User: What surface does the binder cover on this target, a DUF3558 domain-containing protein from Mycobacteroides? The binder is a 72-residue minibinder.

Target: MTPSTTSTDSDPVKGTTFDPCTAITEADIATWEVKPDKRDAHTTAFGQRVRGCIWDGPKWGIKIYAVDTSISQLEQPNSRFDRQERVQVGSRTGWLLHDKNWIGCSVAIPSQQAIATVQVDLNLDLTRQRYDQCPLALQIMKQIEPKIP

Starting binder: MTERQKKFEEELKKIIEETKEELKEFEISEAAKLLAYKVAFRLGYSPENGEFTDDDHSFTASKAEELLKELR

Modelled complex:
Amino acid sequence: MTPSTTSTDSDPVKGTTFDPCTAITEADIATWEVKPDKRDAHTTAFGQRVRGCIWDGPKWGIKIYAVDTSISQLEQPNSRFDRQERVQVGSRTGWLLHDKNWIGCSVAIPSQQAIATVQVDLNLDLTRQRYDQCPLALQIMKQIEPKIP
Amino acid sequence: MTERQKKFEEELKKIIEETKEELKEFEISEAAKLLAYKVAFRLGYSPENGEFTDDDHSFTASKAEELLKELR
């Protein structure tokens, strides 16, 4: 029986059971160059419905979220992206999305009735250098995809 | 100031404190624009899960310039 504090009405993400904060282990993050301390980031300043965690390191932060939206929404043209590409992760087709202002690069795949995402956000120095965060986002998503329902 | 704007400012102060050595090498207006987007990331923005509007960016970048000038 799930704890009473996680009722369906209070759960920010209803479309998937994926819980990045429990599914992703220290063994998973060992090569990501982040600290093992994680932040549970269910806070929404924008009315968004997410469940997941952020791991921070000296070069970048890595955000892994379940998001109550559909993969088809990410297909729509959006002028904030300078890359918007279909990608294959295991048997799933998803999207790679790079924000033109280097906010981050996301890779998203379907998870049950919702999506799962990996987003890499660079430190300021690497952002100024225009370091390409997209390969890392894709690599991490491919690594963790077997854990995503 | 709205509740939304208060959250932007609170997170902005945290990021500036965490990165203040790094920030010394940035021109203030450049840093302010980048920091505004870093606030969005920290508060959970991503293109797939929410809005971060031009007004949000303008407010946050303006606030970042104020805070950075206080550091200099």
């Amino acid at each position: 029986m799930t704890p009473s504090t996680t009722s369906t009405d209070s759960d920010p993400v209803k479309g998937t059971t994926f819980d990045p904060c429990t599914a992703i282990t220290e063994a998973d993050i060992a090569t990501w160059e982040v600290k093992p301390d994680k932040r549970d980031a269910h806070t929404t300043a924008f009315g968004q419905r997410v469940r997941g965690c952020i791991w921070d390191g000296p070069k970048w932060g890595i955000k892994i979220y379940a998001v109550d939206t559909s993969i088809s929404q990410l297909e729509q043209p959006n002028s904030r992206f300078d890359r918007q590409e279909r990608v294959q992760v295991g048997s799933r087709t998803g999207w790679l999305l790079h924000d033109k202002n280097w906010i981050g690069c996301s890779v998203a795949i379907p998870s049950q009735q919702a999506i799962a995402t990996v987003q890499v956000d660079l430190n300021l120095d690497l952002t100024r250098q225009r370091y390409d965060q997209c390969p890392l986002a894709l690599q991490i998503m491919k690594q963790i995809e077997p854990k995503i329902p | 100031m709205t509740e939304r704007q208060k959250k932007f400012e609170e997170e902005l102060k945290k990021i500036i404190e965490e990165t203040k050595e790094e920030l010394k090498e940035f021109e203030i207006s450049e840093a302010a624009k980048l920091l505004a987007y870093k606030v969005a990331f920290r508060l959970g923005y991503s293109p797939e899960n929410g809005e971060f509007t031009d007004d949000d960016h303008s407010f946050t970048a303006s606030k970042a310039e104020e805070l950075l000038k206080e550091l200099r």

Model: It covers a face of strands and the loops and helices around them, a mix of charged and hydrophobic side chains. Every structure and binding outcome here is computed, not measured. Each mutant makes replacements in the best design so far, initially the starting binder, and is compared with it.

User: True or false: Phe41Ile+Leu43Lys would outperform the starting binder.

Model: False, it is predicted to underperform badly. The binder's Phe41 rests against the target's Ile54, Lys63, Gln119 and Asp121, and its Leu43 against Ala45. The mutant has no reliable docking, so neither replacement can be singled out.

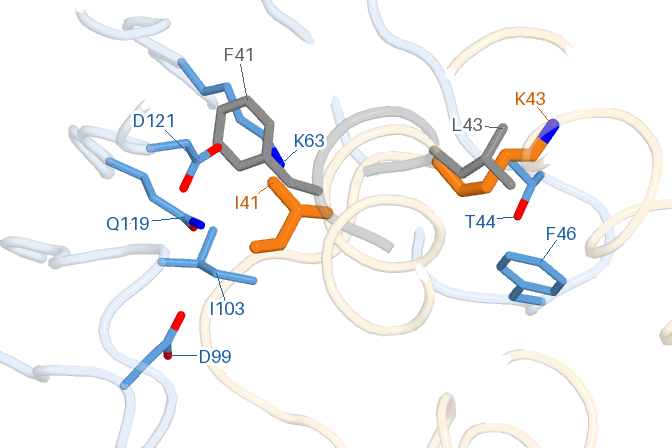
Phe41Ile+Leu43Lys near the target's Phe46, Lys63 and Asp121, with old side chains gray, new ones orange and target residues blue. In every panel, a dashed line is a polar contact in that particular model; the text counts only contacts that most of the models share.

User: Would Phe8Thr+Phe41Asp+Thr53Asp leave binding any different?

Model: Yes, far weaker in the prediction, with no dependable complex. The binder gives up the Phe8 ring beside the target's Phe46, while Thr53 only grazes Arg80. An aspartate at 41 might also be repelled by the target's Asp121.

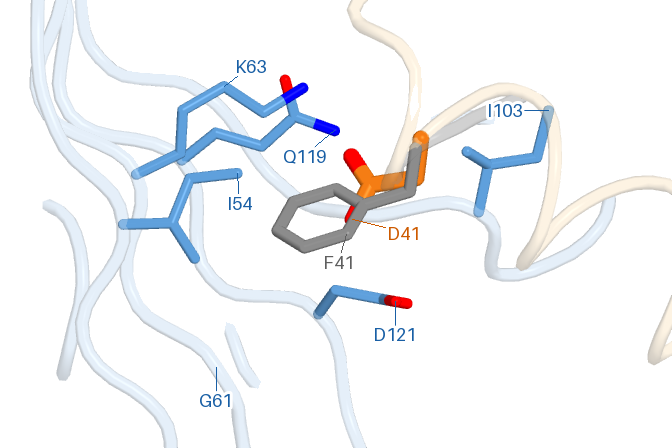
Phe41Asp, laid onto the earlier design's pose, near the target's Lys63 and Asp121.

User: Would one anticipate Lys7Ser+Phe41Thr+Phe52Trp to bind less well?

Model: Yes, weaker binding is predicted. Besides Phe41, this alters the binder's Lys7 and Phe52, which touch the target's Ala45 and Phe46 respectively. The mutant's placement is too uncertain to show which change matters.

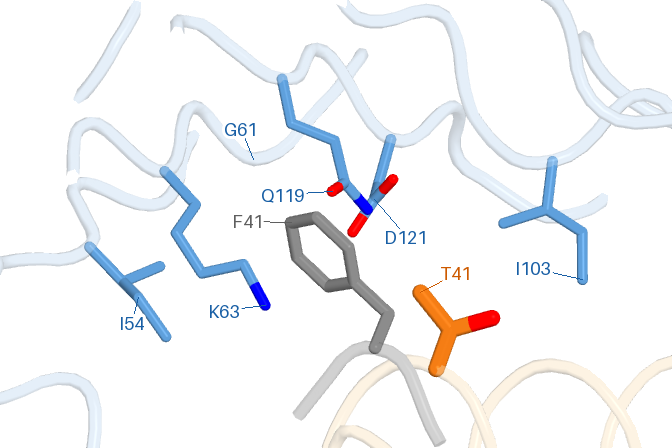
Phe41Thr near the target's Ile54, Lys63 and Gln119.

User: True or false: Arg4Lys+Leu35Lys+Lys38Leu would boost affinity.

Model: False; predicted affinity drops sharply, and no clear binding mode emerges. The binder's Lys38, in its second helix, forms a salt bridge with the target's Asp121 and hydrogen bonds to Thr127 and the Leu122 backbone, which a leucine side chain cannot do. The binder's Leu35 contact with Leu124 and Arg4 bond to Ala45 are also at stake.

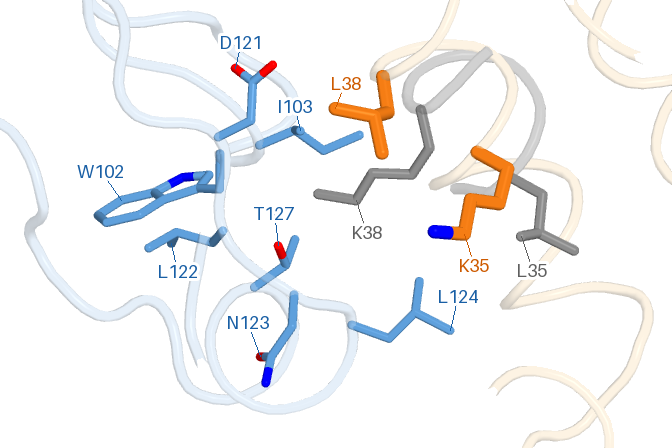
Lys38Leu+Leu35Lys near the target's Asp121, Leu124 and Thr127.

User: What is the expected outcome of Ala40Gln+Ser46Thr?

Model: Probably diminished binding. The binder's Ala40 only brushes the target's Phe46, and its Ser46 skims Ser106 and Gln119. Larger side chains may crowd these spots, but there is no trustworthy complex to check.

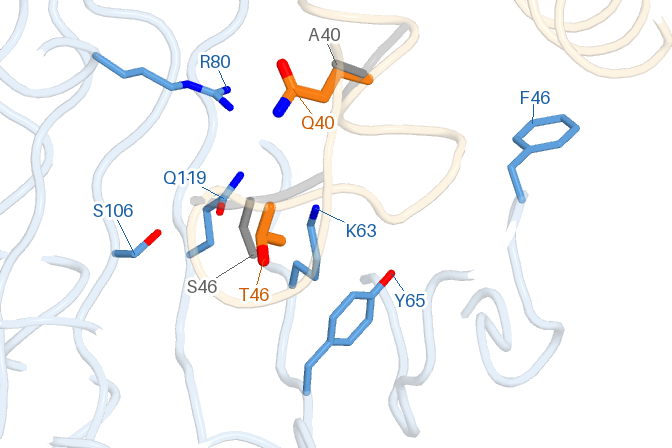
Ser46Thr+Ala40Gln near the target's Phe46, Ser106 and Gln119.

User: Which direction does binding move with Glu25Tyr+Gly44Asn?

Model: Steeply downward in the prediction, without a settled docking. The binder's Glu25 hardly reaches the target's Arg128, and its loop residue Gly44 lies lightly against Gln48, Lys63 and Tyr65. That loop may need glycine's small size or backbone freedom.

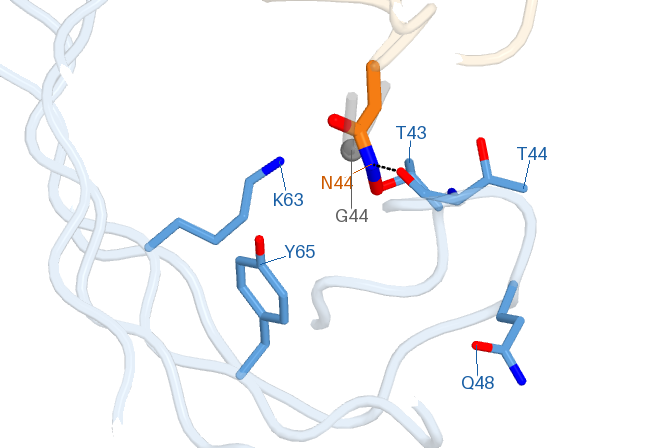
Gly44Asn near the target's Gln48, Lys63 and Tyr65.

User: True or false: Arg4Trp+Thr53Trp would outperform the best design so far.

Model: False, it is predicted to underperform. The binder's Trp4 lies against the target's Ala45 and Phe46 but lacks arginine's hydrogen bond to the Ala45 backbone, and Trp53 still only grazes Arg80. The binder's Phe8 and Glu22 also lose contacts, which gains elsewhere apparently fail to offset.

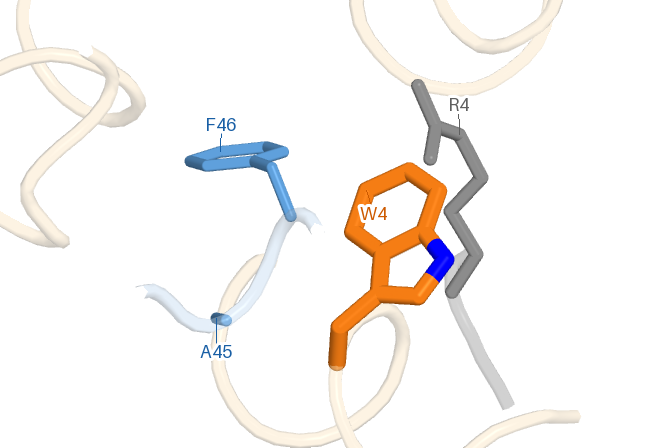
Arg4Trp beside the target's Ala45 and Phe46.

User: Would Glu22Gln+Pro47Asp change binding?

Model: Yes, it is predicted to be much stronger, making this the best design so far. In the first helix, the binder's Glu22 bonds to the target's Asp125 backbone; Gln22 bonds to the backbones of both Leu124 and Asp125, plausibly because its amide can donate hydrogen bonds and carries no repelling charge. In the loop, the binder's Asp47 trades proline's contact with the target's Phe81 for a salt bridge to Arg80 and a hydrogen bond to Gln119, despite nearby Asp99. The binder also shifts, so the credit cannot be divided.

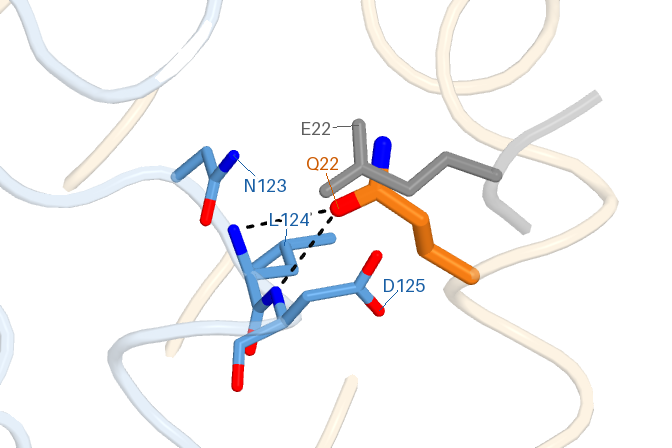
Glu22Gln beside the target's Asn123, Leu124 and Asp125.

User: Would one anticipate Leu23Phe+Asp47Glu to bind less well than that?

Model: Yes, much weaker binding is predicted, with no reliable placement. Glutamate keeps the charge but may overreach the site between the target's Arg80 and Gln119. Equally, phenylalanine may be too bulky where the binder's Leu23 meets the target's Leu124.

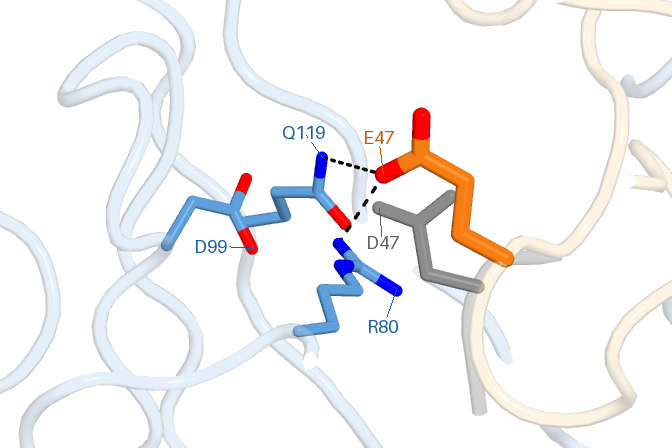
Asp47Glu near the target's Arg80, Asp99 and Gln119.

User: True or false: Phe41Leu+Glu48Leu would raise affinity.

Model: False; computed affinity falls a long way. The binder's Glu48 sits against the target's Leu74, Ile115 and Thr117, where leucine looks chemically reasonable. But the ring at 41 goes too, and without a credible complex the cause stays open.

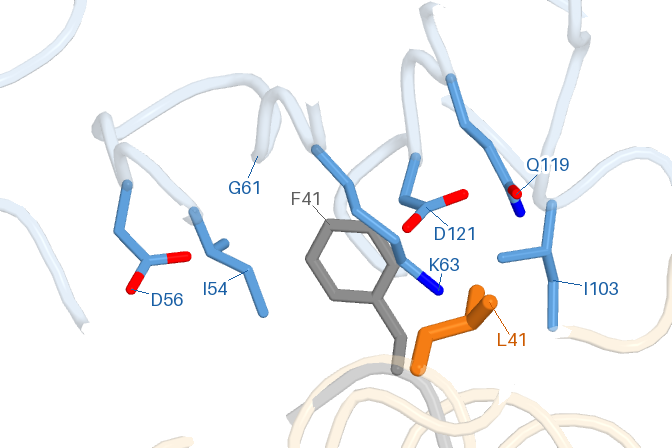
Phe41Leu near the target's Ile54, Lys63 and Asp121.

User: What is expected of Phe26Val+Lys38Trp+Arg42Ser?

Model: Probably greatly diminished binding, and the docking is unresolved. Tryptophan cannot keep the binder's Lys38 salt bridge to the target's Asp121, and valine offers less than Phe26 to the target's Leu124 and Arg128. Removing the binder's Arg42 charge from beside the target's Arg39 does not rescue it.

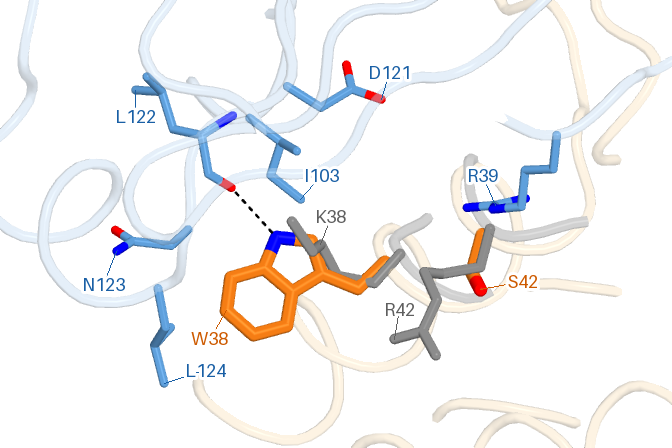
Lys38Trp+Arg42Ser near the target's Arg39, Asp121 and Leu122.

User: Which way does binding move with Phe26Leu+Leu43Gln?

Model: Far downward, as modelled. The binder's Leu43 bonds to the target's Ala45 through its backbone, which glutamine could also do. That casts some suspicion on losing the Phe26 ring, though the mutant gives no firm structure to confirm it.

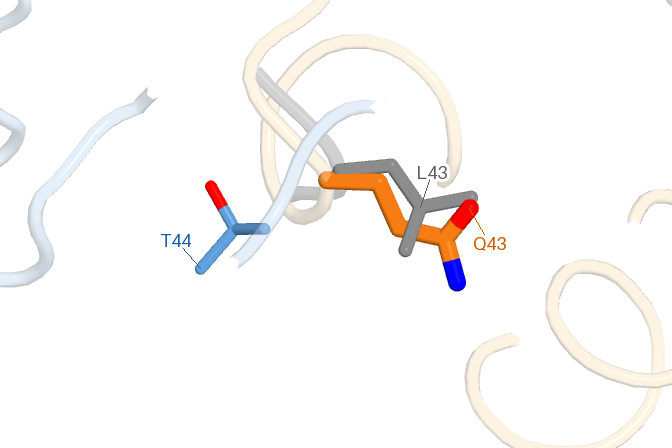
Leu43Gln beside the target's Thr44.

User: True or false: Glu25Gly+Arg42Lys+Glu51Asp would outperform the best design so far.

Model: True, it is predicted to, and all three replacements carry forward. The binder's Lys42 keeps the backbone bond to the target's Arg39, seemingly with less charge conflict. Its Asp51 keeps the salt bridge and backbone bond to the target's Arg49 but releases Gln48, which now bonds to the binder's Leu43 backbone. Gly25 has less contact with the target's Arg128 than glutamate had. No single change clearly explains the gain.

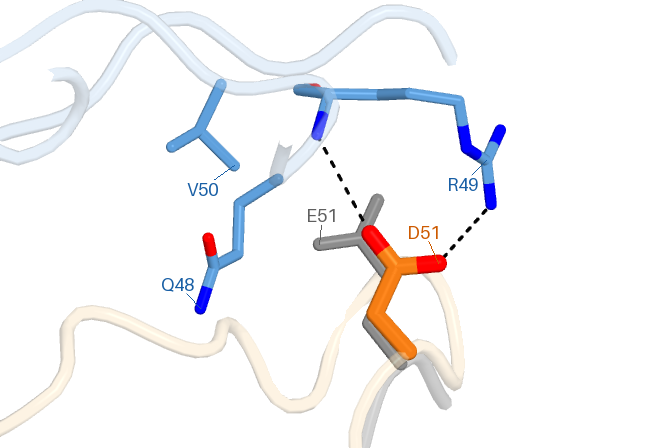
Glu51Asp beside the target's Gln48, Arg49 and Val50.

User: Would Gln22Arg+Gly25Thr make any difference?

Model: Yes, predicted binding is far weaker. The binder's Arg22 gains a salt bridge to the target's Asp125, and Thr25 hydrogen bonds to Arg128. However, glutamine's bonds to the target's Leu124 and Asp125 backbones vanish, and the binder's Leu34 leaves Asn101 and Thr127. An exposed salt bridge may be a poor trade for that close fit.

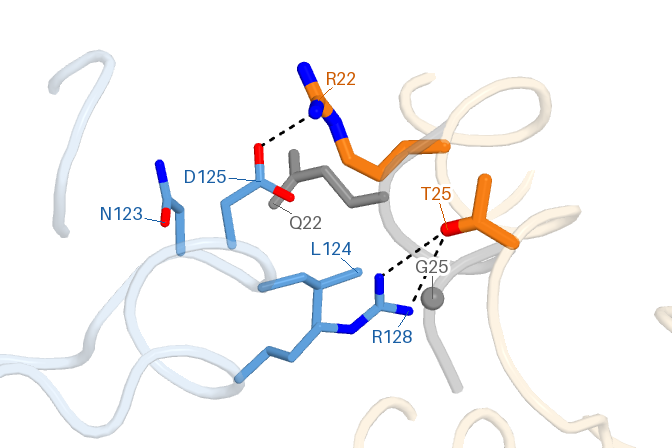
Gln22Arg+Gly25Thr near the target's Leu124, Asp125 and Arg128.

User: Would one anticipate Glu48Ser+Asn49Asp to bind less well?

Model: Yes, far less well in the prediction. The binder's Glu48 reaches the target's Leu74, Ile115 and Thr117, and its Asn49 touches Val67 and bonds to Arg49. Neither new residue holds a lasting contact, and the binder shifts, suggesting that this loop helps anchor it.

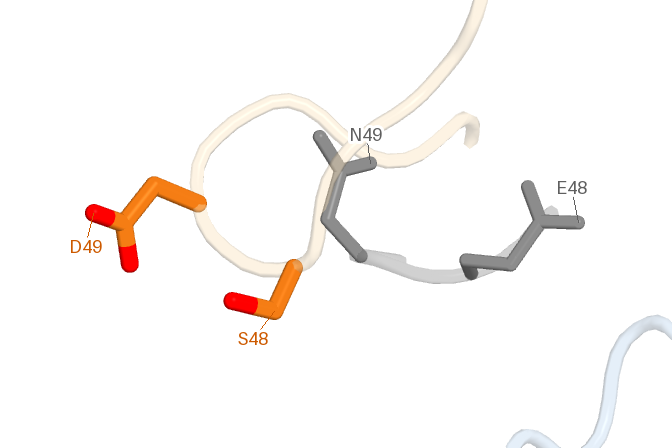
Glu48Ser+Asn49Asp, with the old binder laid onto the new pose and no target residue close enough to draw.

User: True or false: Glu3Lys+Glu48Ile would boost affinity.

Model: True, predicted affinity goes up, and this becomes the best design so far. The binder's Ile48 keeps the target's Leu74 and Thr117 and exchanges Ile115 for Leu97 and Ser106. A branched hydrocarbon plausibly suits this largely nonpolar pocket better than a carboxylate. Binder position 3 only skims the target's Phe46 before and after, so isoleucine is the likelier contributor, though it is not isolated. The gain comes despite the binder's Lys38 losing its salt bridge to Asp121.

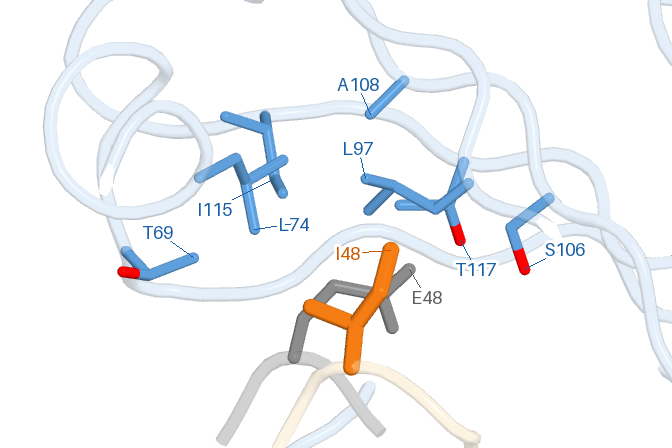
Glu48Ile among the target's Leu74, Leu97, Ser106 and Thr117.

User: What is the expected outcome of Gly44Ser+Ile48Met?

Model: Probably much poorer binding. The binder's Met48 leaves isoleucine's pocket for the target's Phe81, so hydrophobicity alone seems insufficient. Its Ser44 bonds to the target's Tyr65, as glycine's backbone did, but the neighboring binder residue Tyr45 loses its hold on Gln48.

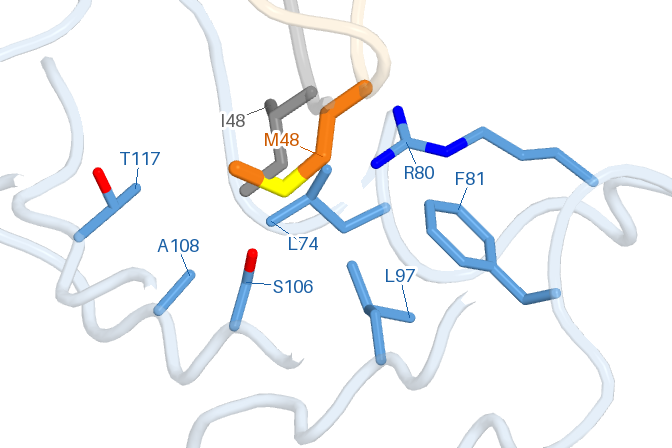
Ile48Met near the target's Leu74, Phe81 and Leu97.

User: Which direction does binding take with Asp47Asn+Asn49Ala?

Model: Downward, according to the prediction. The binder's Asn47 keeps aspartate's current contacts with the target's Phe81, Ser106 and Gln119, and turns the charge conflict with Asp99 into a hydrogen bond. Binder position 49 hardly touches the target either way. These local contacts do not explain the decline, although the binder's Tyr37 loses Asn101 and its Asp51 loses the Arg49 backbone bond.

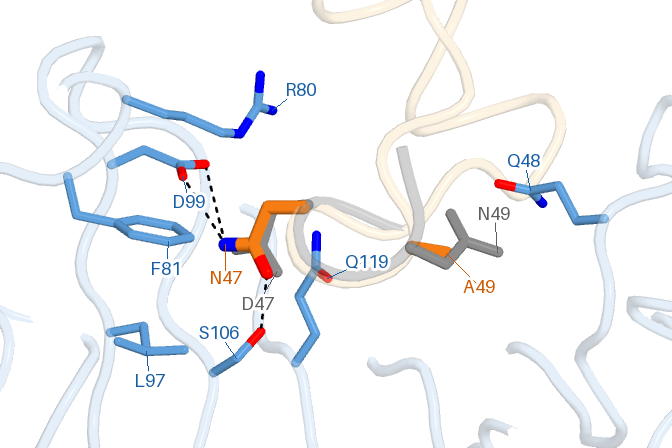
Asp47Asn+Asn49Ala near the target's Gln48, Asp99, Ser106 and Gln119.

User: True or false: Leu23Arg+Phe41Ser would outperform the best design so far.

Model: False, the two are predicted to roughly tie, so neither replacement is kept. The binder's Arg23 largely lets go of the target's Leu124. Its Ser41 loses the ring's contact with the target's Ile103 but keeps the backbone bond to Lys63 and adds a hydrogen bond to Asp121. The ring therefore appears dispensable in this setting, although the earlier mutants that changed it scored poorly.

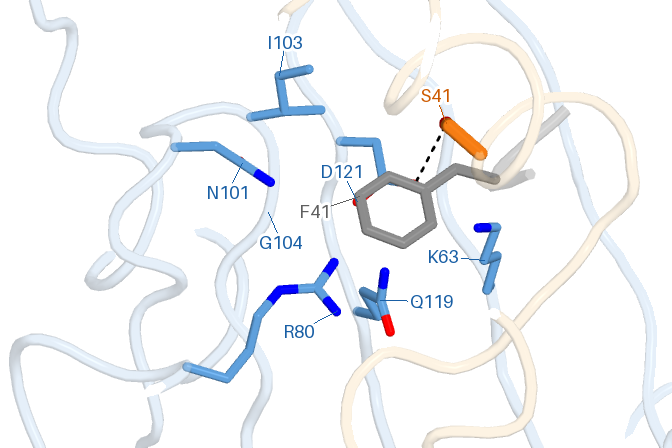
Phe41Ser near the target's Lys63, Ile103 and Asp121.

User: Which design is best overall?

Model: The one carrying Glu3Lys+Glu22Gln+Glu25Gly+Arg42Lys+Pro47Asp+Glu48Ile+Glu51Asp. It is predicted to bind far better than the start, with a confidently modelled interface.

Final binder: MTKRQKKFEEELKKIIEETKEQLKGFEISEAAKLLAYKVAFKLGYSDINGDFTDDDHSFTASKAEELLKELR

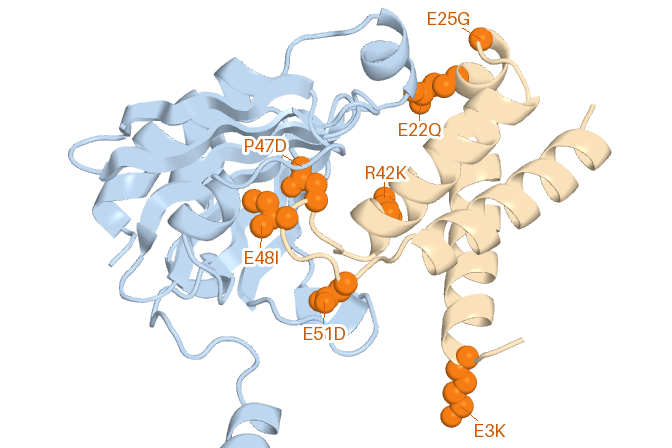
The whole final complex, with the target pale blue, the binder pale orange and side chains that differ from the start as orange spheres.

User: What does this target want from a binder?

Model: The predictions favor two main anchors, with the caution that every mutant combines replacements. Around the target's Leu124, Asp125 and Arg128, they favor a neutral amide at binder position 22 to bond with the backbone, supported by Phe26 and Lys38. In the binder's loop, they favor a short acid at 47, isoleucine at 48 for the pocket of the target's Leu74, Leu97 and Thr117, and aspartate at 51 for the target's Arg49.

Between these anchors, binder residues 41 to 45 hydrogen bond to the target through their backbone, with glycine favored at 44 and either phenylalanine or, alongside Arg23, serine accommodated at 41. The predictions argue against arginine at 22, smaller side chains at 26, nonpolar ones at 38, larger ones at 44, glutamate or asparagine at 47, and serine or methionine at 48.